Stepwise changes to a minibinder against an SRPBCC family protein

The target was an SRPBCC family protein from a Chloroflexota bacterium.

Target sequence: MHSAIGIRIEAPPERVIALAGDISRWPELLPHYRRVTVHGHREGRVVAQMVAVRAFGPLPFPVTWRTEQWADTSDPADLRLRFFHVRGVTKSMDVTWHIRARDGGSDVTIEHTFQRGIPLIGRRLLPAFVDRFFTRPIAGRTLATFKQLAEADDIRPTDLSALVGAVDLGHPTDVAANKRAMLDESMDASRK

Starting binder sequence: SEEEEEDDAAAASLTPEELAAFQKSSNKIFDKPDKGQDDDEAEEALLEGMELILELYLSWKAKQ

Predicted starting complex, target first:
């Protein structure tokens, strides 16, 4: 299976890769990433266990995998973030973000390659099912969120800290915790 | 998107029993995975959950 999704981000490629390239910050920046645990480095690659939430309406479902992640900036016209899954259900998935300068902004494409079937009781889950229900929805939300963050370039490190606090309160990994965090945020806004 | 709307419709149609099964499956993964280790239990729970989601979707799709 090869799949690709893309988005236009009205920010320079350098800003896009600076935001997206540090996966240790993804749980702070991306509401659907519950946890990233960095286990170390291997041959210039970050080794991390990822936990993301795929929401089916209000129903959260967690997905977990171990990745190696690195950047390849050797072509300034095509900055690349690379992910390779080394453990878990999606082992062998190969992911490339292409971050390309265009018209003062960035055309960003995420490509996934995954040819391995997932064994199940009495049948195999096809790569197309994994792509339709997990890979594309998670990556699409990731792209949409980084578009919002990158295009809000008036957000300074101080502003980003305030945003990270709000994201932590509204994390979508638990319906009850999510509702509580939203209530607290609303009460804070009403005090002004 | 049409896929997101389809997912929302399928999720909204779950019976109480199906919803409980979905939540139980999710909790197996939520309760275990923070160690980031070689955890066969987390992998098995994810496989079981993916199978459940496929079955729920196919059942919903057959009724459309």
């Amino acid at each position: 299976m090869h799949s690709a999704i893309g988005i236009r981000i009205e920010a320079p490629p350098e800003r896009v890769i600076a935001l997206a390239g540090d996966i240790s910050r993804w749980p702070e920046l991306l509401p659907h990433y519950r946890r990233v645990t960095v286990h170390g480095h291997r041959e210039g690659r970050v080794v991390a266990q990822m936990v993301a939430v795929r929401a089916f309406g209000p129903l959260p479902f967690p997905v977990t995998w171990r990745t190696e992640q690195w950047a390849d900036t050797s072509d300034p016209a095509d900055l690349r973030l690379r992910f390779f899954h080394v453990r878990g259900v999606t082992k062998s998935m190969d992911v490339t973000w292409h971050i390309r300068a265009r018209d003062g902004g960035s055309d960003v494409t995420i490509e996934h390659t995954f040819q391995r079937g997932i064994p199940l009781i009495g049948r195999r889950l096809l790569p197309a099912f994994v792509d339709r229900f997990f890979t594309r929805p998670i990556a699409g939300r990731t792209l949409a969120t980084f578009k919002q963050l990158a295009e809000a370039d008036d957000i300074r490190p101080t502003d980003l800290s305030a945003l990270v606090g709000a994201v932590d309160l509204g994390h979508p990994t638990d319906v009850a915790a999510n509702k509580r965090a939203m209530l607290d945020e609303s009460m804070d806004a009403s005090r002004k | 998107s049409e896929e997101e709307e389809e997912d929302d419709a399928a999720a909204a149609s779950l019976t109480p029993e199906e919803l409980a099964a979905f939540q139980k499956s999710s909790n197996k993964i939520f309760d275990k995975p923070d160690k980031g280790q070689d955890d066969d239990e987390a992998e098995e729970a994810l496989l079981e959950g993916m199978e459940l989601i496929l079955e729920l979707y196919l059942s919903w799709k057959a009724k459309q």

All structures and effects on binding described here came from computer prediction, and none was measured.

The first step, F30L in the binder's second helix, was predicted to destabilize the complex. Phe30 had rested against the target's Arg34, Val53, Pro60 and Pro62. Leucine kept Arg34 and Pro62 and added a backbone hydrogen bond to the target's Arg35, but lost Val53 and Pro60. The aromatic ring probably covered this patch better than a smaller, branched side chain could. The starting design remained the baseline.

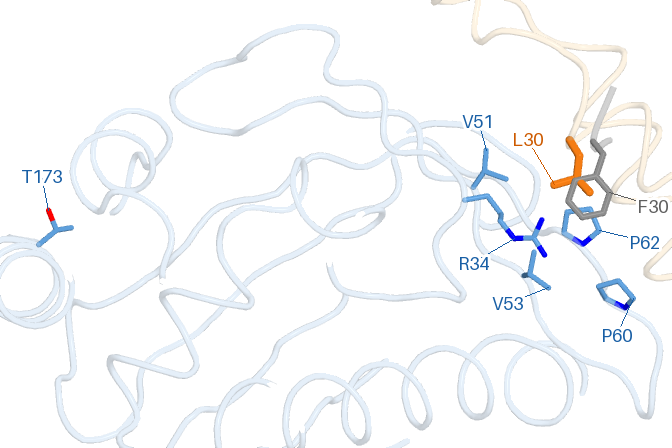
F30L near the target's Arg34, Val53, Pro60 and Pro62, with the old side chain in gray, the new one in orange and target residues in blue. Dashes in these pictures mark polar contacts in a single prediction; the description keeps to bonds found in a majority of the models.

The next step combined L14Y and M50D, and was predicted to be very harmful. The binder shifted to a different pose, in which Tyr14, replacing a loop leucine that had only grazed the target's Leu59, lay against the target's Phe133. In the third helix, Met50 had nestled among the target's Val89, Leu125 and Phe134, whereas aspartate reached only Gly88 and Val89, hydrogen bonding to the latter's backbone. A charge in this hydrophobic site was a likely cost, though the changes were not tested separately. Both were dropped.

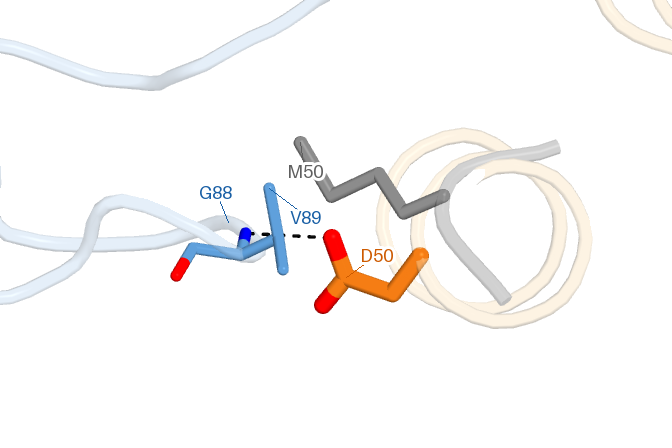
M50D beside the target's Gly88 and Val89, with the old binder laid onto the new pose.

F30V with Y57T was predicted to destabilize the complex strongly. Val30 bonded through its backbone to the target's Arg35 but packed only against Pro62, while Thr57 still touched the target's Phe133, as tyrosine had. The binder's Ile29 and Ile53 both lost the target's Phe61. This fitted a need for a large side chain at position 30, although threonine may have shared the blame. The baseline stood.

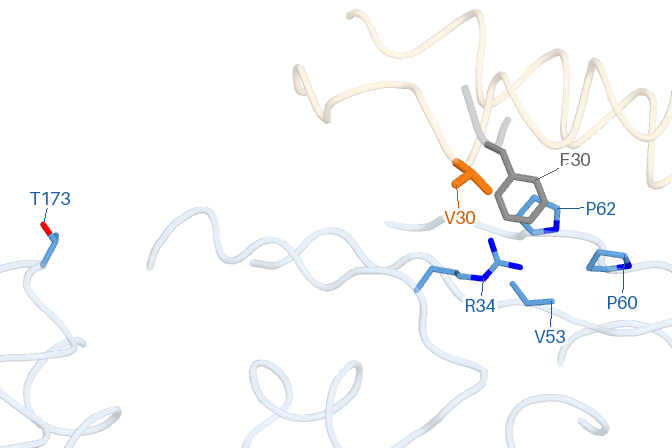
F30V with the target's Arg34, Val53, Pro60 and Pro62.

Then came E3D and L54R, which together were predicted to stabilize the complex. In the first helix, Asp3 kept a salt bridge to the target's Arg132 but gave up glutamate's bridge to Arg136. Arg54 lay against the target's Leu125 and Phe129 as leucine had, presumably using the hydrocarbon part of its side chain. The binder's Asp7 and Asp8 picked up packing with the target's Phe133 and Gly57, respectively. These small shifts did not clearly explain the gain, and neither change could be credited alone. The pair entered the baseline.

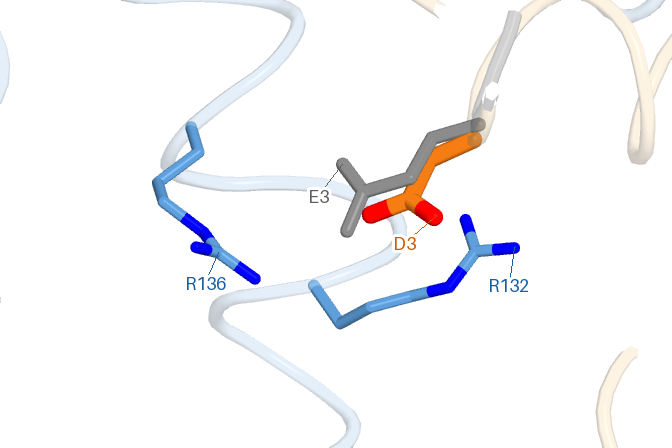
E3D beside the target's Arg132 and Arg136.

For D7Y, the prediction was a large destabilization. Asp7 had formed salt bridges with the target's Arg54 and Arg132. Tyrosine preserved the packing on the target's Phe56 and Phe133 but could not pair with the arginines, and the binder's Glu6 lost its own bridge to Arg132. Negative charge seemed to matter more here than added aromatic surface, and Asp7 was retained.

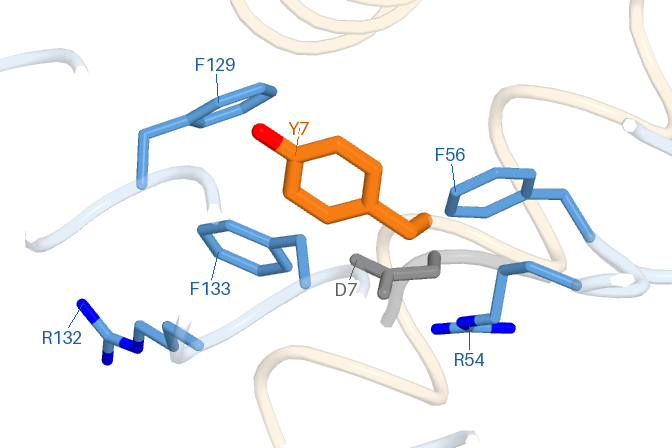
D7Y among the target's Arg54, Phe56, Arg132 and Phe133.

The step pairing E43A with R54D was predicted to be very harmful. Glu43 had made a salt bridge to the target's Arg87 and a hydrogen bond to the backbone of Gly88, while alanine merely brushed Val89. Asp54 stayed on the target's Leu125 and Phe129 and gained a bridge to Arg123. Either the missing glutamate or a short acid beside hydrophobic residues could have outweighed that new bridge. Neither change was kept.

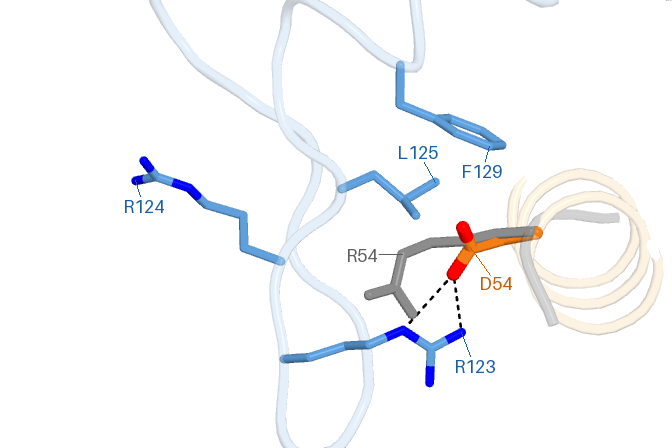
R54D with the target's Arg123, Leu125 and Phe129.

F22D and I53M were tried together and predicted to destabilize the complex severely. The binder could no longer be placed reliably, so its new contacts were unknown. Phe22 had packed against the target's Phe56, Leu59 and Phe61, and Ile53 against Phe56, Phe61 and Phe134. Aspartate seemed the poorer match for such a greasy surface, but its effect was not isolated. The baseline was unchanged.

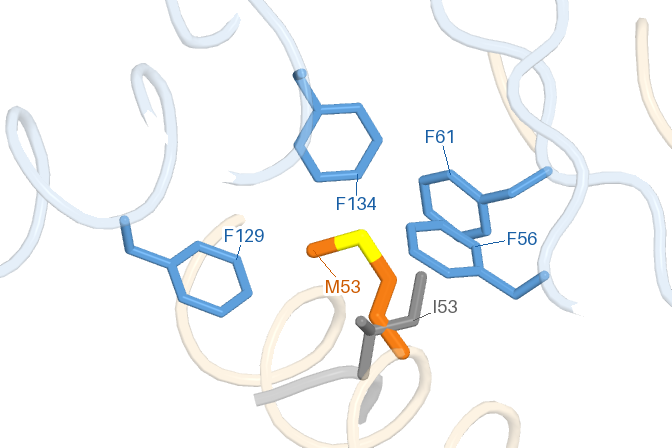
I53M with the target's Phe56, Phe61, Phe129 and Phe134.

S25E, in the second helix, was predicted to be harmful. Serine had only skimmed the target's Phe61, and glutamate found no lasting partner. Farther away, the binder's Asp40 and Glu43 lost their salt bridges to the target's Arg87. The local contacts offered little explanation, and serine stayed.

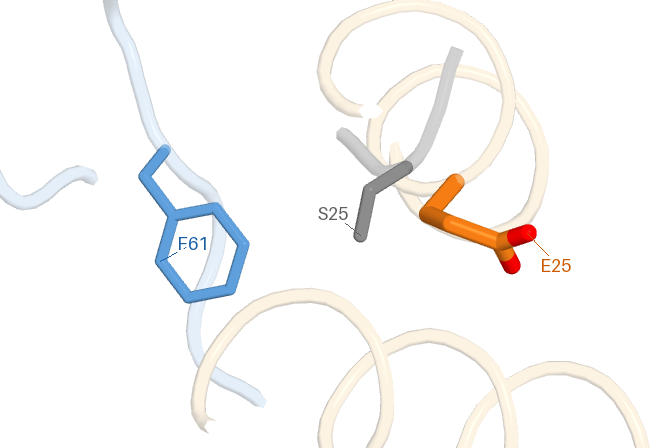
S25E near the target's Phe61.

A large destabilization was predicted for F22L with G36A. No dependable pose emerged. Leucine kept position 22 hydrophobic but removed the ring that had met the target's Phe56, Leu59 and Phe61. Gly36 had hydrogen bonded through its backbone to the target's Arg66, and alanine may have restricted the shape of that binder loop. Either could have been responsible, and both were discarded.

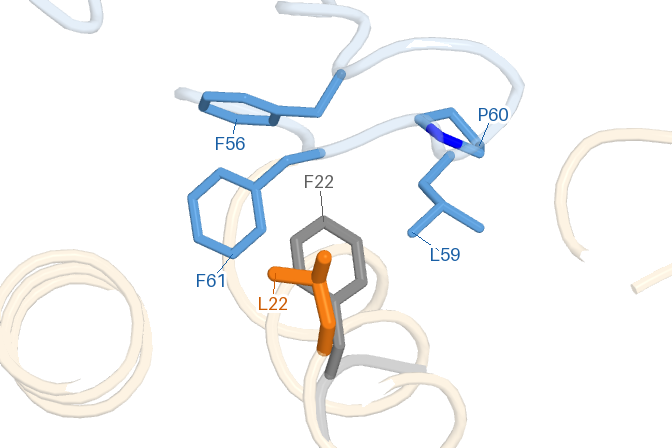
F22L with the target's Phe56, Leu59, Pro60 and Phe61, the variant laid onto the earlier design's pose.

The following step, D34Y with E51F, was predicted to destabilize the complex. Tyr34 traded a salt bridge to the target's Arg35 for packing on Gln49 and Thr64. Phe51 touched the target's Arg123 and Arg124 as well as Leu125, which glutamate had already reached. The extra packing apparently did not make up for removing acids near a positively charged surface. The baseline held.

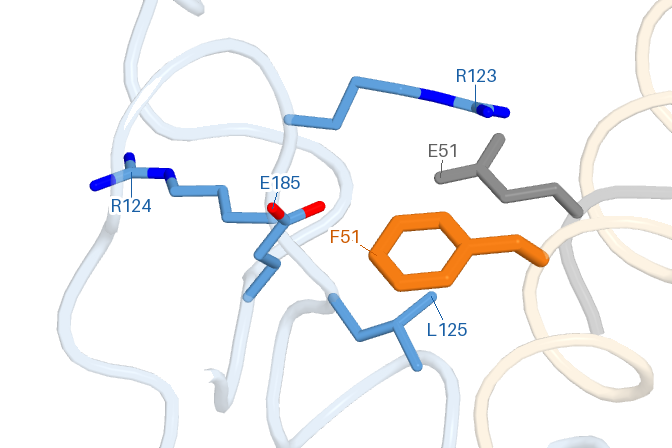
E51F against the target's Arg123, Arg124 and Leu125.

L46M, in the third helix, was predicted to be very harmful. Leu46 had contacted the target's Phe61, Val63, Thr64 and Val89. Methionine kept all but Phe61, and the binder's Phe22 lost that same ring. Loosened packing around Phe61 was a plausible cause in this baseline, and leucine was kept.

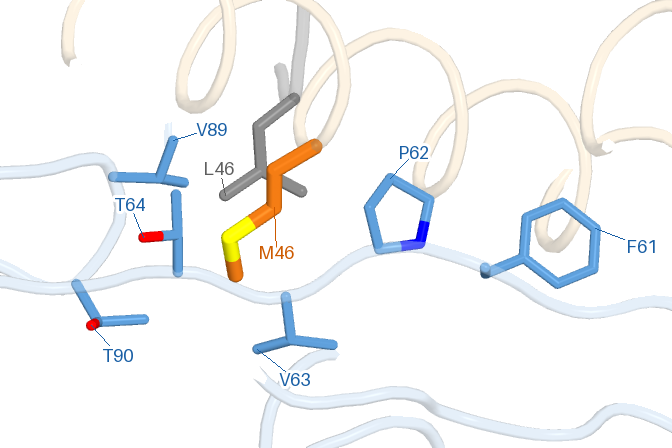
L46M among the target's Phe61, Val63, Thr64 and Val89.

With P33L, the prediction was a more stable complex. Proline had made no persistent contact with the target. Leucine packed against the target's Val51, Pro62 and Thr64, and its backbone hydrogen bonded to Arg35. The binder's Asp34 switched its salt bridge from the target's Arg35 to Arg34, and its Glu43 lost the hydrogen bond to the target's Gly88. Filling an unused, largely nonpolar patch probably drove the gain, perhaps aided by freeing the backbone from proline's ring. Leu33 joined the baseline.

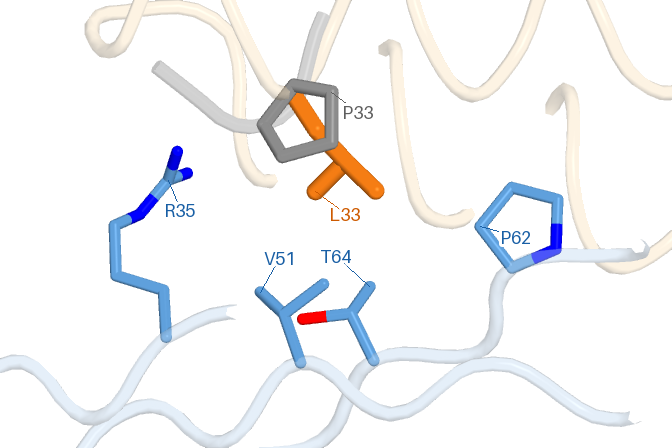
P33L with the target's Arg35, Val51, Pro62 and Thr64, the old binder laid onto the new pose.

F22E combined with E43M was predicted to destabilize the complex greatly. The pose was too uncertain to assign contacts. A charge replaced the ring that had faced the target's Phe56, Leu59 and Phe61, and methionine removed the carboxylate that now hydrogen bonded to the target's Gln49. Every replacement of Phe22 had coincided with an unreliable pose, though always alongside another change. Neither change was adopted.

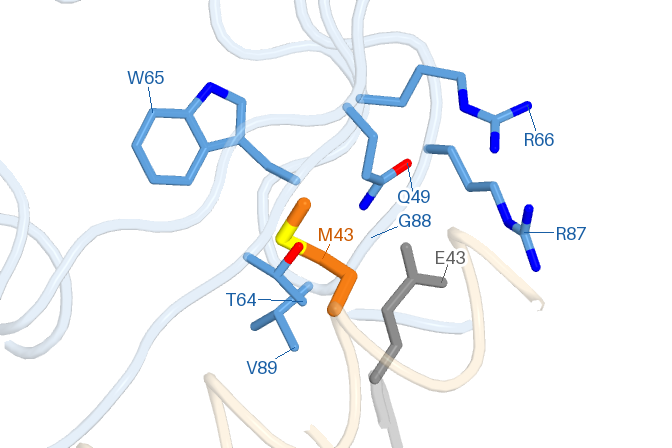
E43M near the target's Gln49, Arg87 and Gly88, the variant laid onto the earlier design's pose.

Y57W with L58I was predicted to be harmless, with no clear benefit. Tryptophan leaned on the target's Phe133 just as tyrosine had, and neither leucine nor isoleucine at position 58 engaged the target steadily. These conservative swaps seemed to offer nothing new, so the baseline stayed.

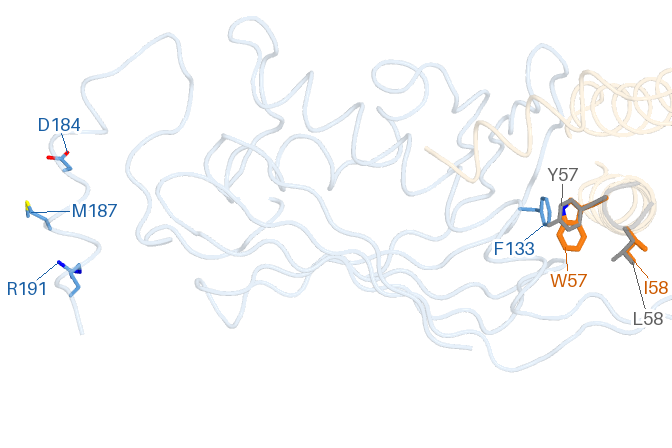
Y57W and L58I, with the target's Phe133 nearby.

L46M was tried again, now in the baseline containing Leu33, and was predicted to leave stability about the same. This time methionine held the target's Phe61 along with Val63, Thr64 and Val89, although the binder's Met50 lost Val89. The contrast with the earlier attempt suggested that methionine was tolerated when the packing on Phe61 survived. Leu46 remained.

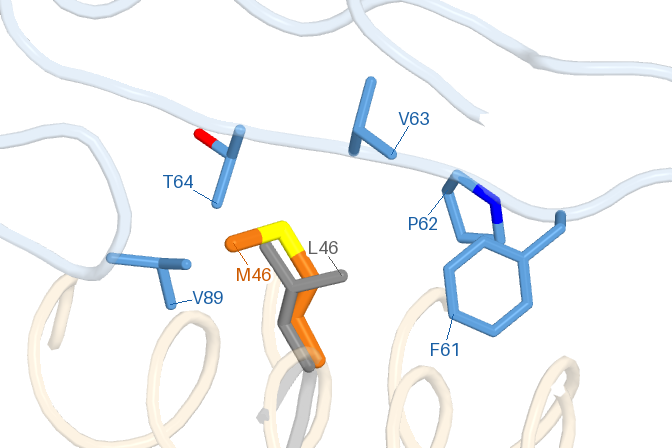
L46M with the target's Phe61, Pro62, Val63, Thr64 and Val89.

D39T was predicted to be neutral. Asp39 had packed on the target's Gln49 and formed salt bridges with Arg66 and Arg87, all of which threonine only grazed. Meanwhile, the binder's Glu51 gained a bridge to the target's Arg123. That may have compensated, or the original bridges may have contributed little. The change was not carried forward.

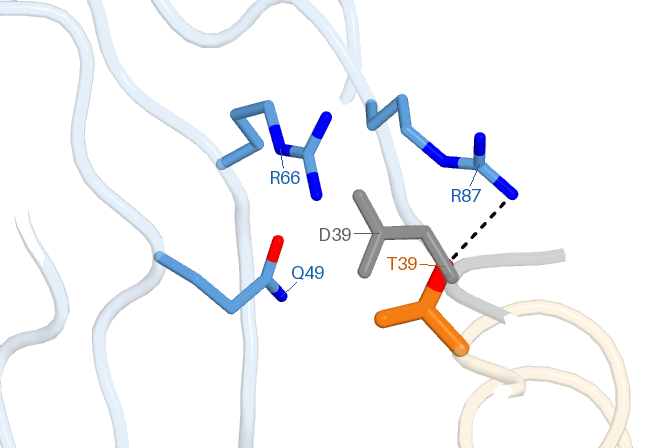
D39T near the target's Gln49, Arg66 and Arg87.

The best design overall carried E3D, P33L and L54R. It was predicted to form a far more stable complex than the starting binder, with a confidently modelled interface.

Final binder sequence: SEDEEEDDAAAASLTPEELAAFQKSSNKIFDKLDKGQDDDEAEEALLEGMELIRELYLSWKAKQ

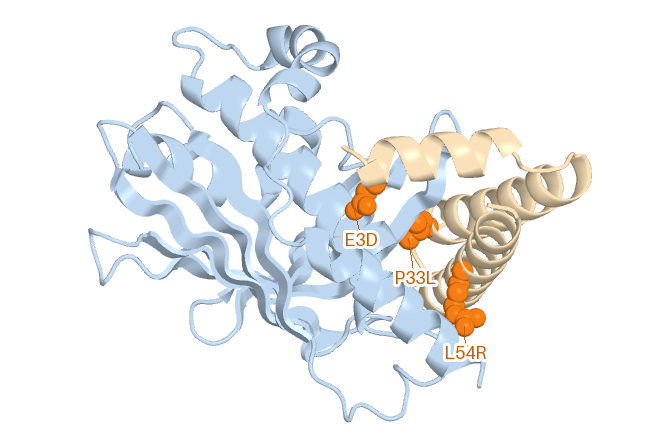
The whole final complex, with the target in pale blue, the binder in pale orange and the side chains that differ from the start as orange spheres.

For this target, the predictions favored a hydrophobic center with acidic edges. The binder's Phe22, Leu46, Met50 and Ile53 covered the surface formed by the target's Phe56, Leu59, Phe61, Val89, Leu125 and Phe134, although the preferences at 22, 50 and 53 rested on paired changes. Around the target's Pro62, the favored binder residues were a large aromatic at 30 and leucine at 33. Either tyrosine or tryptophan at binder position 57 suited the target's Phe133, and leucine or arginine at 54 could lie against the target's Phe129.

At the edges, the predictions favored an acid at binder position 7, between the target's Arg54 and Arg132, and less certainly at 43, while the acid at 39 was dispensable. They argued against shrinking Phe30, placing acids in the hydrophobic center or at position 25, loosening the packing on the target's Phe61, and trading the acids at 7, 34 and 51 for aromatic bulk, though those at 34 and 51 were only replaced together.